A nanobody on a PIN domain-containing protein from Cyanophyceae: residue by residue at the interface

The target was a PIN domain-containing protein from Cyanophyceae, and the sequence used may be only one domain of it. PIN domains are best known as nucleases. The binder was a nanobody of 113 residues. Residues in both chains are numbered sequentially along the sequences shown.

Target sequence: MSAIVFDSSVVIAILKQERGFESAESSLSDALISTVNLSEVSTYLARNSVPSDTIQEVLANFPIQVVPFDESLAIQAGCLYSSCKHLGLSLGDRACLALAMSRKRTVLTADKVWSKLDLGITIQVLR

Starting nanobody: QVQLQESGGGLVQPGGSLRLSCAASGTRIGLKGMGWYRQAPGKERELVASISLLGETNYAESVEGRFTISRDNVKNTLYLQMNSLKPEDTAMYYCRDSNTGSWGQGTQVTVSS

Predicted starting complex, target first:
């Protein structure tokens, strides 16, 4: 079974227990996340007044494989700008997509806008 | 090692109430999403209620307004207060740890006159 790349919205959906989170939970053991998206999850928790030590503990207990956003991925994310700009996708969104394209993996997102992308990878939308 | 132990089930008349407990060890329930699921004979396990890291709660439509999920982070225990019970609520009830997908062994709730 191929690993699935999670967008930060998926991790947030699990943390919030949002409708549909169960299907994302089933993929956790094989899931990948970019360090950029990990930072976005940390930001979400910080915006909700979670203390720094608690954020670290929450993320340490989350069984997802963290992939560093290296130079190659950074350039790939930049190269996605033109394909993604009409949908308003952020650097974090493009970091997620770059990781998925680099590893030839499916991406999972909670943002339905991603279904409009035509990037040659499978995009699944969490409901 | 995560271990979840449900208790508080039993036989109750329609309209009655029960409070289920899930004692957890090997994990801190306040650092993750937690949920109650149920499985009636011949049916698939279904989500009844969940509580997020931040304390936000969600309920299945069939139980909304009657059931309340809560937690005590000091006792490391998850609760389900079940009021106005109906025969349709008869099932084995399980608690679940969202991060690991761990399940408890379950506690039986039977609602019959």
């Amino acid at each position: 079974m191929s690993a699935i790349v999670f967008d930060s919205s998926v991790v947030i959906a699990i943390l919030k227990q949002e409708r549909g989170f169960e299907s994302a939970e089933s993929s956790l053991s094989d899931a990948l996340i970019s360090t950029v998206n990990l930072s976005e999850v940390s930001t979400y928790l910080a915006r909700n007044s979670v203390p720094s030590d608690t954020i670290q503990e929450v993320l340490a207990n989350f069984p997802i494989q963290v992939v560093p956003f290296d130079e190659s991925l950074a350039i790939q994310a930049g190269c996605l700008y033109s394909s993604c700009k009409h949908l308003g996708l952020s650097l974090g969104d493009r970091a997620c997509l770059a990781l998925a394209m680099s590893r030839k993996r499916t991406v999972l997102t909670a943002d339905k806008v991603w279904s409009k992308l035509d990037l040659g990878i499978t995009i699944q939308v969490l409901r | 090692q995560v271990q979840l132990q449900e208790s508080g089930g039993g036989l109750v008349q329609p309209g009655g109430s029960l409070r289920l407990s899930c004692a957890a060890s090997g994990t801190r329930i306040g650092l993750k999403g937690m949920g109650w699921y149920r499985q009636a004979p011949g049916k698939e396990r279904e989500l009844v209620a969940s509580i997020s890291l931040l304390g936000e709660t969600n309920y299945a439509e069939s139980v909304e307004g009657r059931f309340t999920i809560s937690r005590d982070n000091v006792k490391n225990t998850l609760y389900l207060q079940m009021n106005s019970l109906k025969p349709e609520d008869t099932a084995m009830y399980y608690c679940r740890d969202s991060n690991t997908g761990s399940w408890g062994q379950g506690t039986q709730v039977t609602v019959s006159s």

All three CDRs of the starting design met a surface built mostly from target helices. In CDR1, R28 formed a salt bridge with target E57, and L31 lay against E57 and V58. In CDR2, S50 and N58 met Q17, S52 met K16, L53 reached L15 and V58, and L54 sat against Y44 and N48. In CDR3, R96 paired with E25, S98 hydrogen-bonded to Q17 and E25, and N99 reached N61, F62 and P63. Framework residue L47 touched F21.

Everything below, structures and binding outcomes alike, was computed; none of it was measured in an assay. Each candidate was compared with the parent sequence, meaning the best design up to that point.

1. The first candidate carried L31S in CDR1. The leucine had packed against E57 and V58 on a target helix. Introducing L31S was predicted to lower binding to the target by a wide margin, so the parent sequence stayed as it was. The model gave no dependable placement for S31. A likely reason is that serine, small and polar, could not replace leucine's nonpolar contact with V58.

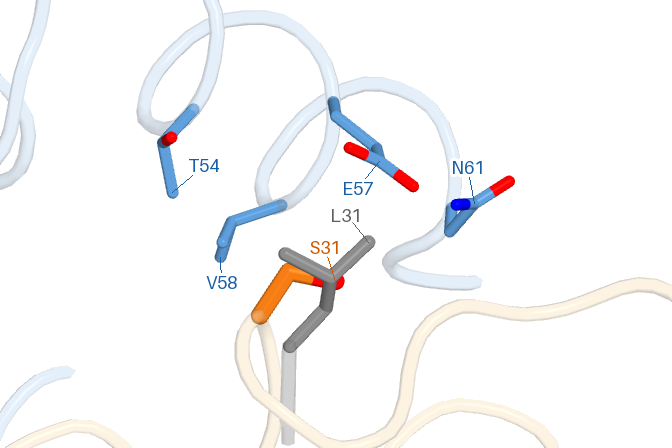
L31S in CDR1, with the old side chain in gray, the new one in orange and target residues T54, E57, V58 and N61 in blue. Throughout, dashed lines are the polar contacts of just the one model drawn; the text follows the consensus of the predictions, so the two can differ.

2. The next candidate tested L31G at the same CDR1 position, again replacing the leucine that lay against E57 and V58. The mutation seemed to hurt binding badly, according to the prediction, and the parent sequence was kept. No reliable arrangement at the interface emerged for G31. Glycine has no side chain, so the loss of nonpolar surface beside V58 probably mattered.

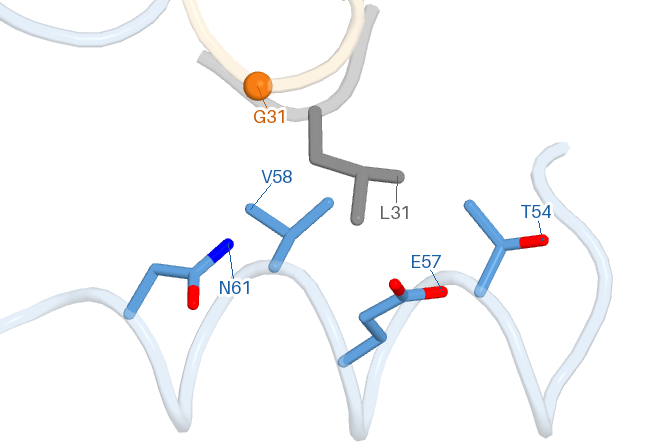
L31G in CDR1, shown beside target residues T54, E57, V58 and N61.

3. L31M kept a nonpolar side chain at position 31, where leucine had touched E57 and V58. With L31M in place, the binder was predicted to bind the target worse, though the drop was plainer than it was drastic. The parent sequence did not change. The position of M31 could not be modelled with confidence. Methionine is also nonpolar and similar in size, so the contacts do not explain why it fell short.

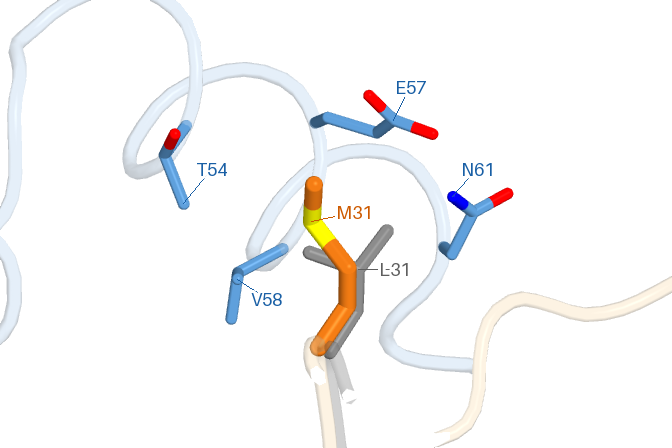
L31M in CDR1, with target residues T54, E57, V58 and N61 around it.

4. R96Y moved the work to CDR3. The parent's R96 formed a salt bridge with E25, an acidic residue on a target helix. Introducing R96Y was predicted to lower binding sharply, and arginine was retained. Y96 had no trustworthy modelled pose. Tyrosine carries no positive charge, so losing the partner for E25 is the probable cause.

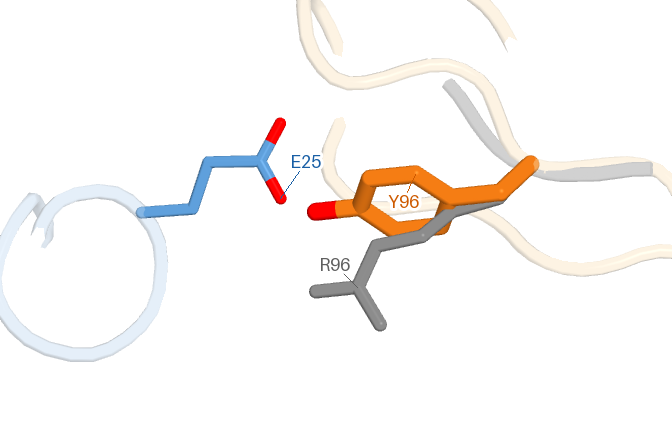
R96Y in CDR3, laid onto the earlier design's pose, with target residue E25.

5. R28K exchanged one basic residue for another in CDR1, where R28 had formed a salt bridge with target E57. The mutation seemed not to matter for binding in the prediction: the candidate came out about level with the parent sequence, which was kept. K28 still made the salt bridge with E57. Retaining the positive charge probably accounts for the similar result.

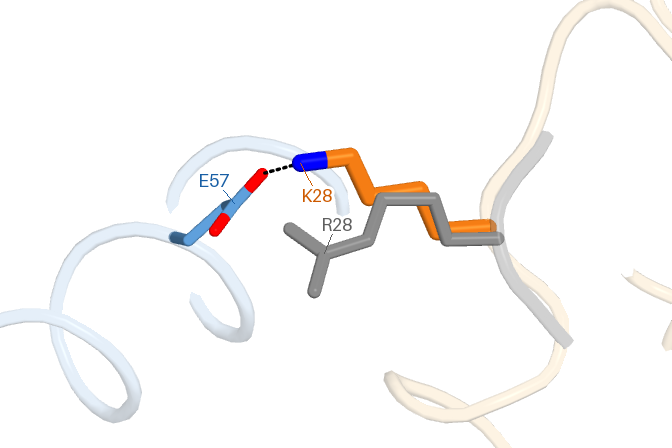
R28K in CDR1, facing target residue E57.

6. S98T added one methyl group in CDR3. The parent's S98 had hydrogen-bonded to both Q17 and E25 of the target. With S98T in place, the binder was predicted to bind far worse, and the parent sequence stood. The model could not settle how T98 would sit. Since threonine also has a hydroxyl, its extra bulk is a plausible cause, although the missing pose leaves this open.

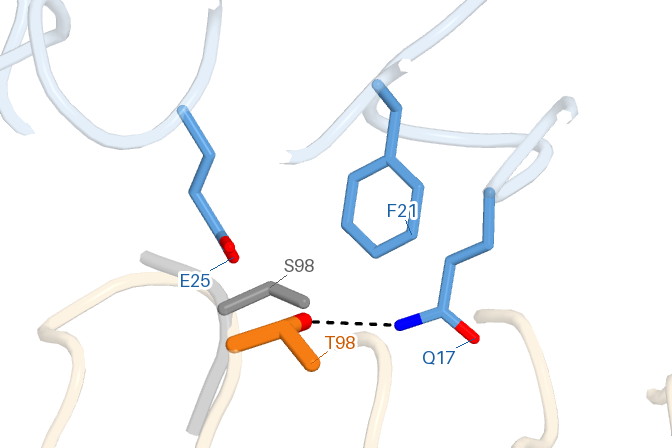
S98T in CDR3, near target residues Q17, F21 and E25.

7. N99S shortened a polar side chain in CDR3. N99 had hydrogen-bonded through its side chain to the backbone of target N61, while also packing against F62 and P63. Introducing N99S was predicted to lower binding severely, so asparagine remained. S99 could not be placed convincingly. Serine's smaller side chain may have been unable to cover the same ground.

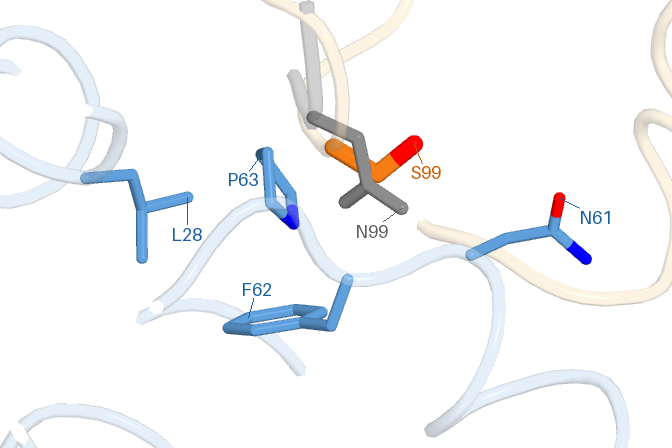
N99S in CDR3, with target residues L28, N61, F62 and P63.

8. L54I swapped one nonpolar residue for another of equal size in CDR2. L54 had rested against Y44 and N48, both on a target helix. The prediction was that this mutation hurt binding heavily, and the parent sequence was left alone. I54 came back without a pose worth relying on. Size and polarity barely differ between the two residues, so the recorded contacts offer no explanation.

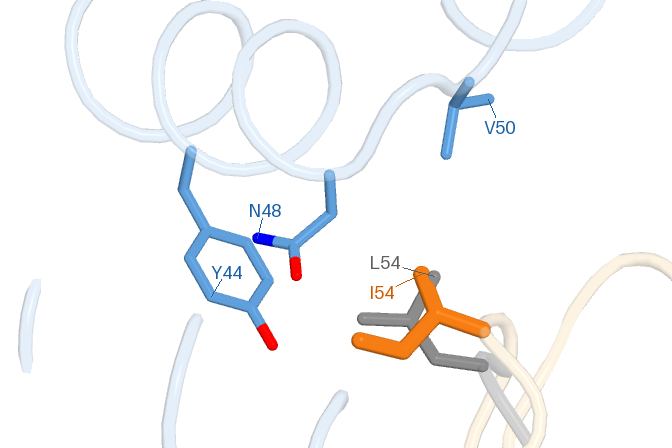
L54I in CDR2, beside target residues Y44, N48 and V50.

9. N99P returned to the CDR3 position where asparagine had bonded to the backbone of N61 and packed against F62 and P63. With N99P in place, the binder was predicted to bind the target far better, and the mutation was carried forward into a new parent sequence. P99 packed against E25, L28, F62 and P63, without the former hydrogen bond to N61. Elsewhere, E56 gained a salt bridge with K16, while L53 exchanged its backbone hydrogen bond with L15 for packing against that residue. Proline's nonpolar side chain probably suited L28, F62 and P63 better than a polar one.

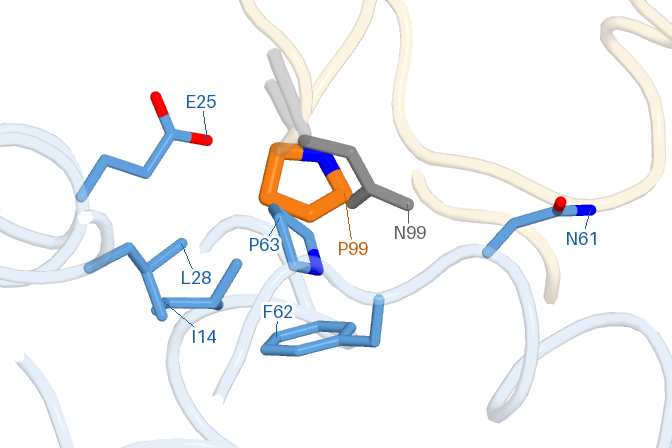
N99P in CDR3, with target residues I14, E25, L28, N61, F62 and P63.

10. L31I was made on the parent carrying P99. In CDR1, L31 still packed against E57 and V58. Introducing L31I was predicted to raise binding to the target, a clear gain, and I31 joined P99 in the parent sequence. I31 touched the same two target residues, and P99 now also packed against N61. Isoleucine kept the nonpolar character and size of leucine, but the contacts alone do not show why it did better.

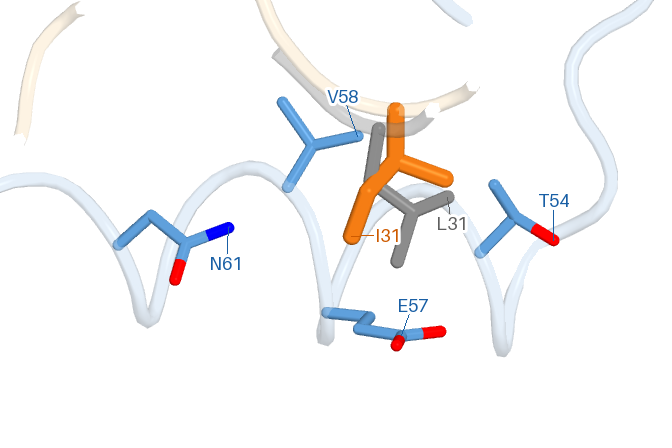
L31I in CDR1, alongside target residues T54, E57, V58 and N61.

11. K32Q removed a positive charge next door, still in CDR1. K32 had made only marginal contact with target N61. The mutation seemed not to matter for binding, as far as the prediction went, and the parent sequence was retained. Q32 had the same slight contact with N61, though I31 no longer packed against V58, nor P99 against E25. With so little contact at position 32 to begin with, the change of side chain probably had little to disturb directly.

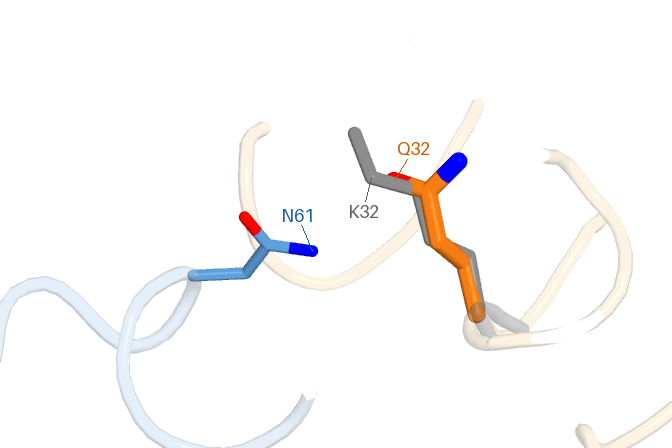
K32Q in CDR1, near target residue N61.

12. R28K was tried again, now on the parent with I31 and P99. R28 still formed its salt bridge with target E57. With R28K in place, the binder was expected to bind about the same, and the arginine version stayed as parent. K28 kept the salt bridge and also packed against E57. As before, conserving the positive charge is the simplest explanation.

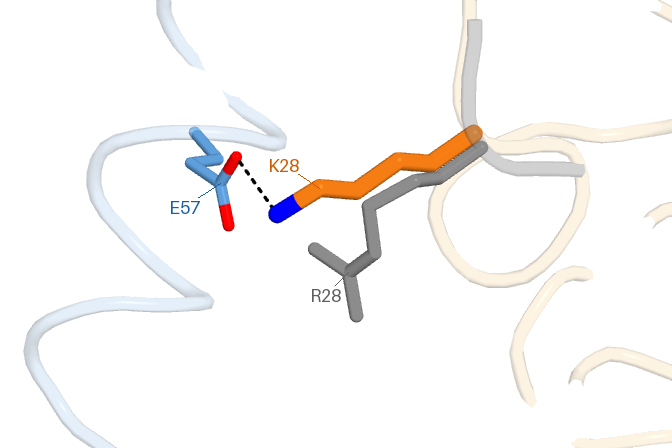
R28K in CDR1 on the updated parent, facing target residue E57.

13. L54Y placed a large aromatic residue in CDR2, where L54 lay against Y44 and N48. Introducing L54Y was predicted to lower binding by a large amount, so leucine was kept. Y54 still packed against both Y44 and N48, and K32 gained packing against N61. However, L53 lost V58, E56 lost its salt bridge with K16, and P99 lost E25. The bulkier side chain may have disturbed its neighbours even though its own contacts survived.

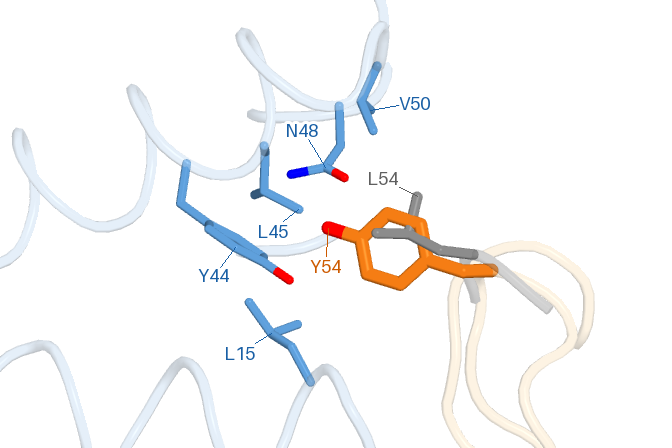
L54Y in CDR2, surrounded by target residues L15, Y44, L45, N48 and V50.

14. T100S trimmed a methyl group at the end of CDR3. T100 had only grazed target N61. The mutation seemed neutral for predicted binding, and the parent sequence did not change. S100 had no lasting contact with the target. Because the threonine had contributed so little contact, its loss was probably of small consequence.

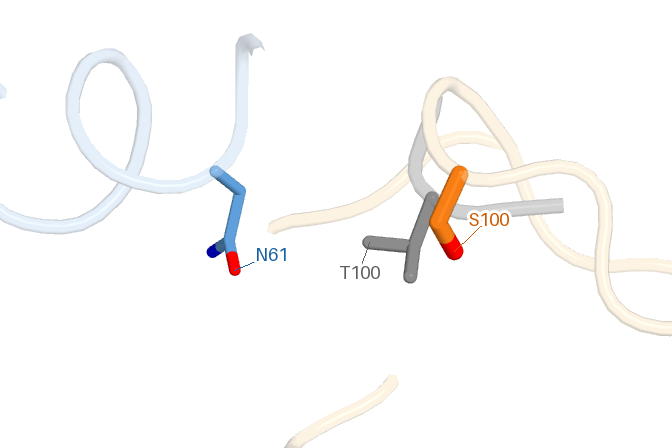
T100S in CDR3, near target residue N61.

15. P99G stripped the side chain from the CDR3 proline, which had packed against E25, L28, N61 and F62. With P99G in place, the binder was predicted to bind the target far worse, and proline stayed in the parent. G99 kept only a faint contact with E25, although L53 picked up packing against L45. The lost nonpolar surface next to L28 and F62 is the likely reason.

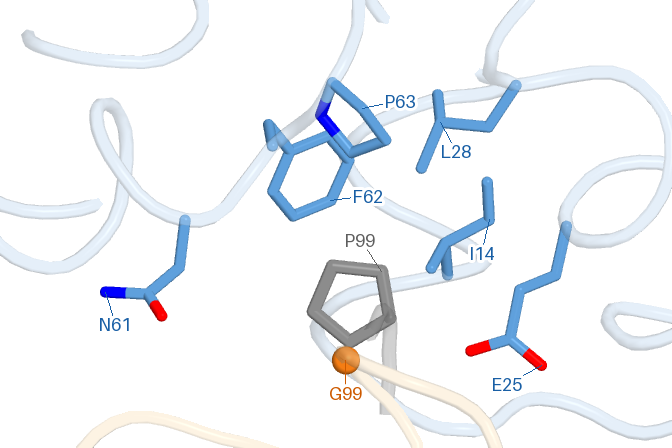
P99G in CDR3, with target residues I14, E25, L28, N61, F62 and P63.

16. S50G removed a small polar side chain from CDR2, where S50 had packed against Q17 in a target loop. Introducing S50G was predicted to lower binding, a plain loss rather than an extreme one, and serine was kept. G50 made no stable contact with the target, and the salt bridge between E56 and K16 also disappeared. Glycine had no side chain with which to meet Q17, which probably contributed.

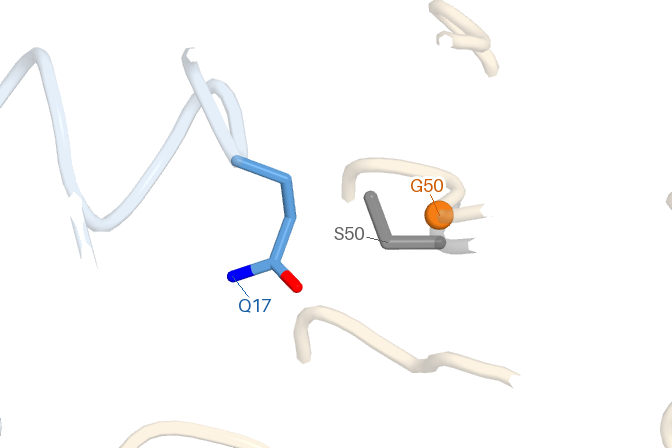
S50G in CDR2, beside target residue Q17.

17. L53R put a long, charged side chain in CDR2 in place of a leucine that packed against L15 and V58. The prediction was that this mutation hurt binding profoundly, leaving the parent sequence unchanged. No credible pose was found for R53. A positive charge is probably a poor match for two nonpolar target residues.

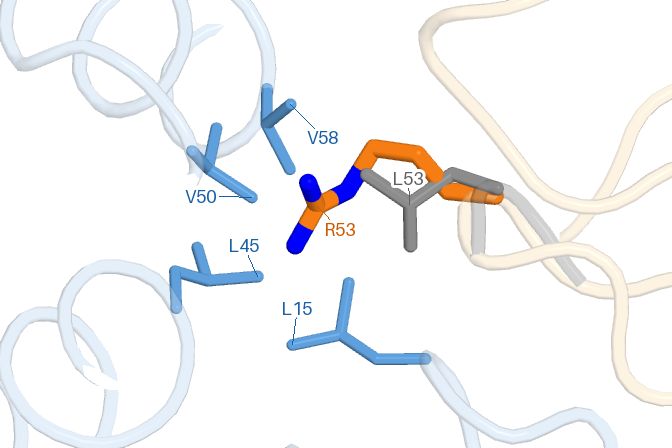
L53R in CDR2, laid onto the earlier design's pose, with target residues L15, L45, V50 and V58.

18. R28I replaced the basic CDR1 residue that formed a salt bridge with target E57. With R28I in place, the binder was predicted to bind much worse, and arginine remained. The model offered no firm position for I28. Isoleucine is uncharged and cannot pair with E57, whereas lysine, which can, had been tolerated twice.

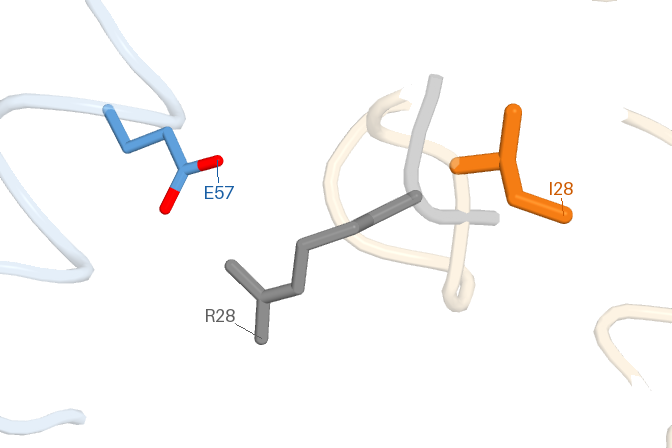
R28I in CDR1, laid onto the earlier design's pose, with target residue E57.

The best design overall was therefore the parent sequence carrying N99P and L31I, predicted to bind far better than the starting nanobody.

Final nanobody: QVQLQESGGGLVQPGGSLRLSCAASGTRIGIKGMGWYRQAPGKERELVASISLLGETNYAESVEGRFTISRDNVKNTLYLQMNSLKPEDTAMYYCRDSPTGSWGQGTQVTVSS

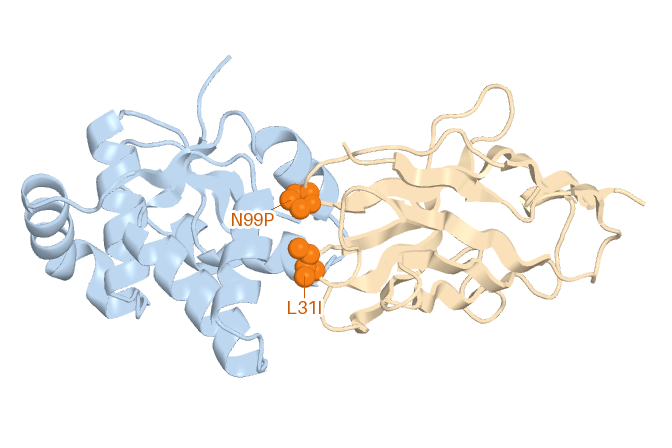
The whole final complex, with the target in pale blue, the binder in pale orange and the side chains that differ from the start as orange spheres.

What this target wants from a binder

The predictions favor a positive charge at position 28 to meet E57. Arginine and lysine served about equally, while isoleucine failed. They also favor arginine at 96 opposite E25, though tyrosine was the only alternative tested.

Position 31 needs a nonpolar side chain beside E57 and V58, but not just any: isoleucine was favored over leucine, and methionine, serine and glycine all lost ground. Isoleucine was tried only with P99 present, so its advantage may depend on that background.

Position 99 carried the largest predicted gain. Proline, packed near L28 and F62, is the choice to keep; asparagine was weaker, and serine and glycine did badly in the backgrounds where they were tried.

In CDR2, leucine is favored at 53, against L15 and V58, where arginine should be avoided. Leucine is also favored at 54, against Y44 and N48. Both isoleucine and tyrosine failed there, so neither nonpolar character nor the right contacts were enough. Serine at 50 is worth keeping for Q17, and serine at 98 for Q17 and E25, since even one added methyl at 98 was predicted to be costly.

Positions 32 and 100 hardly touched the target and tolerated the one conservative change tried at each, so they look like the freer places to vary. S52, E56 and N58 also met the target in the final model, but they were never mutated, and their importance remains an open question.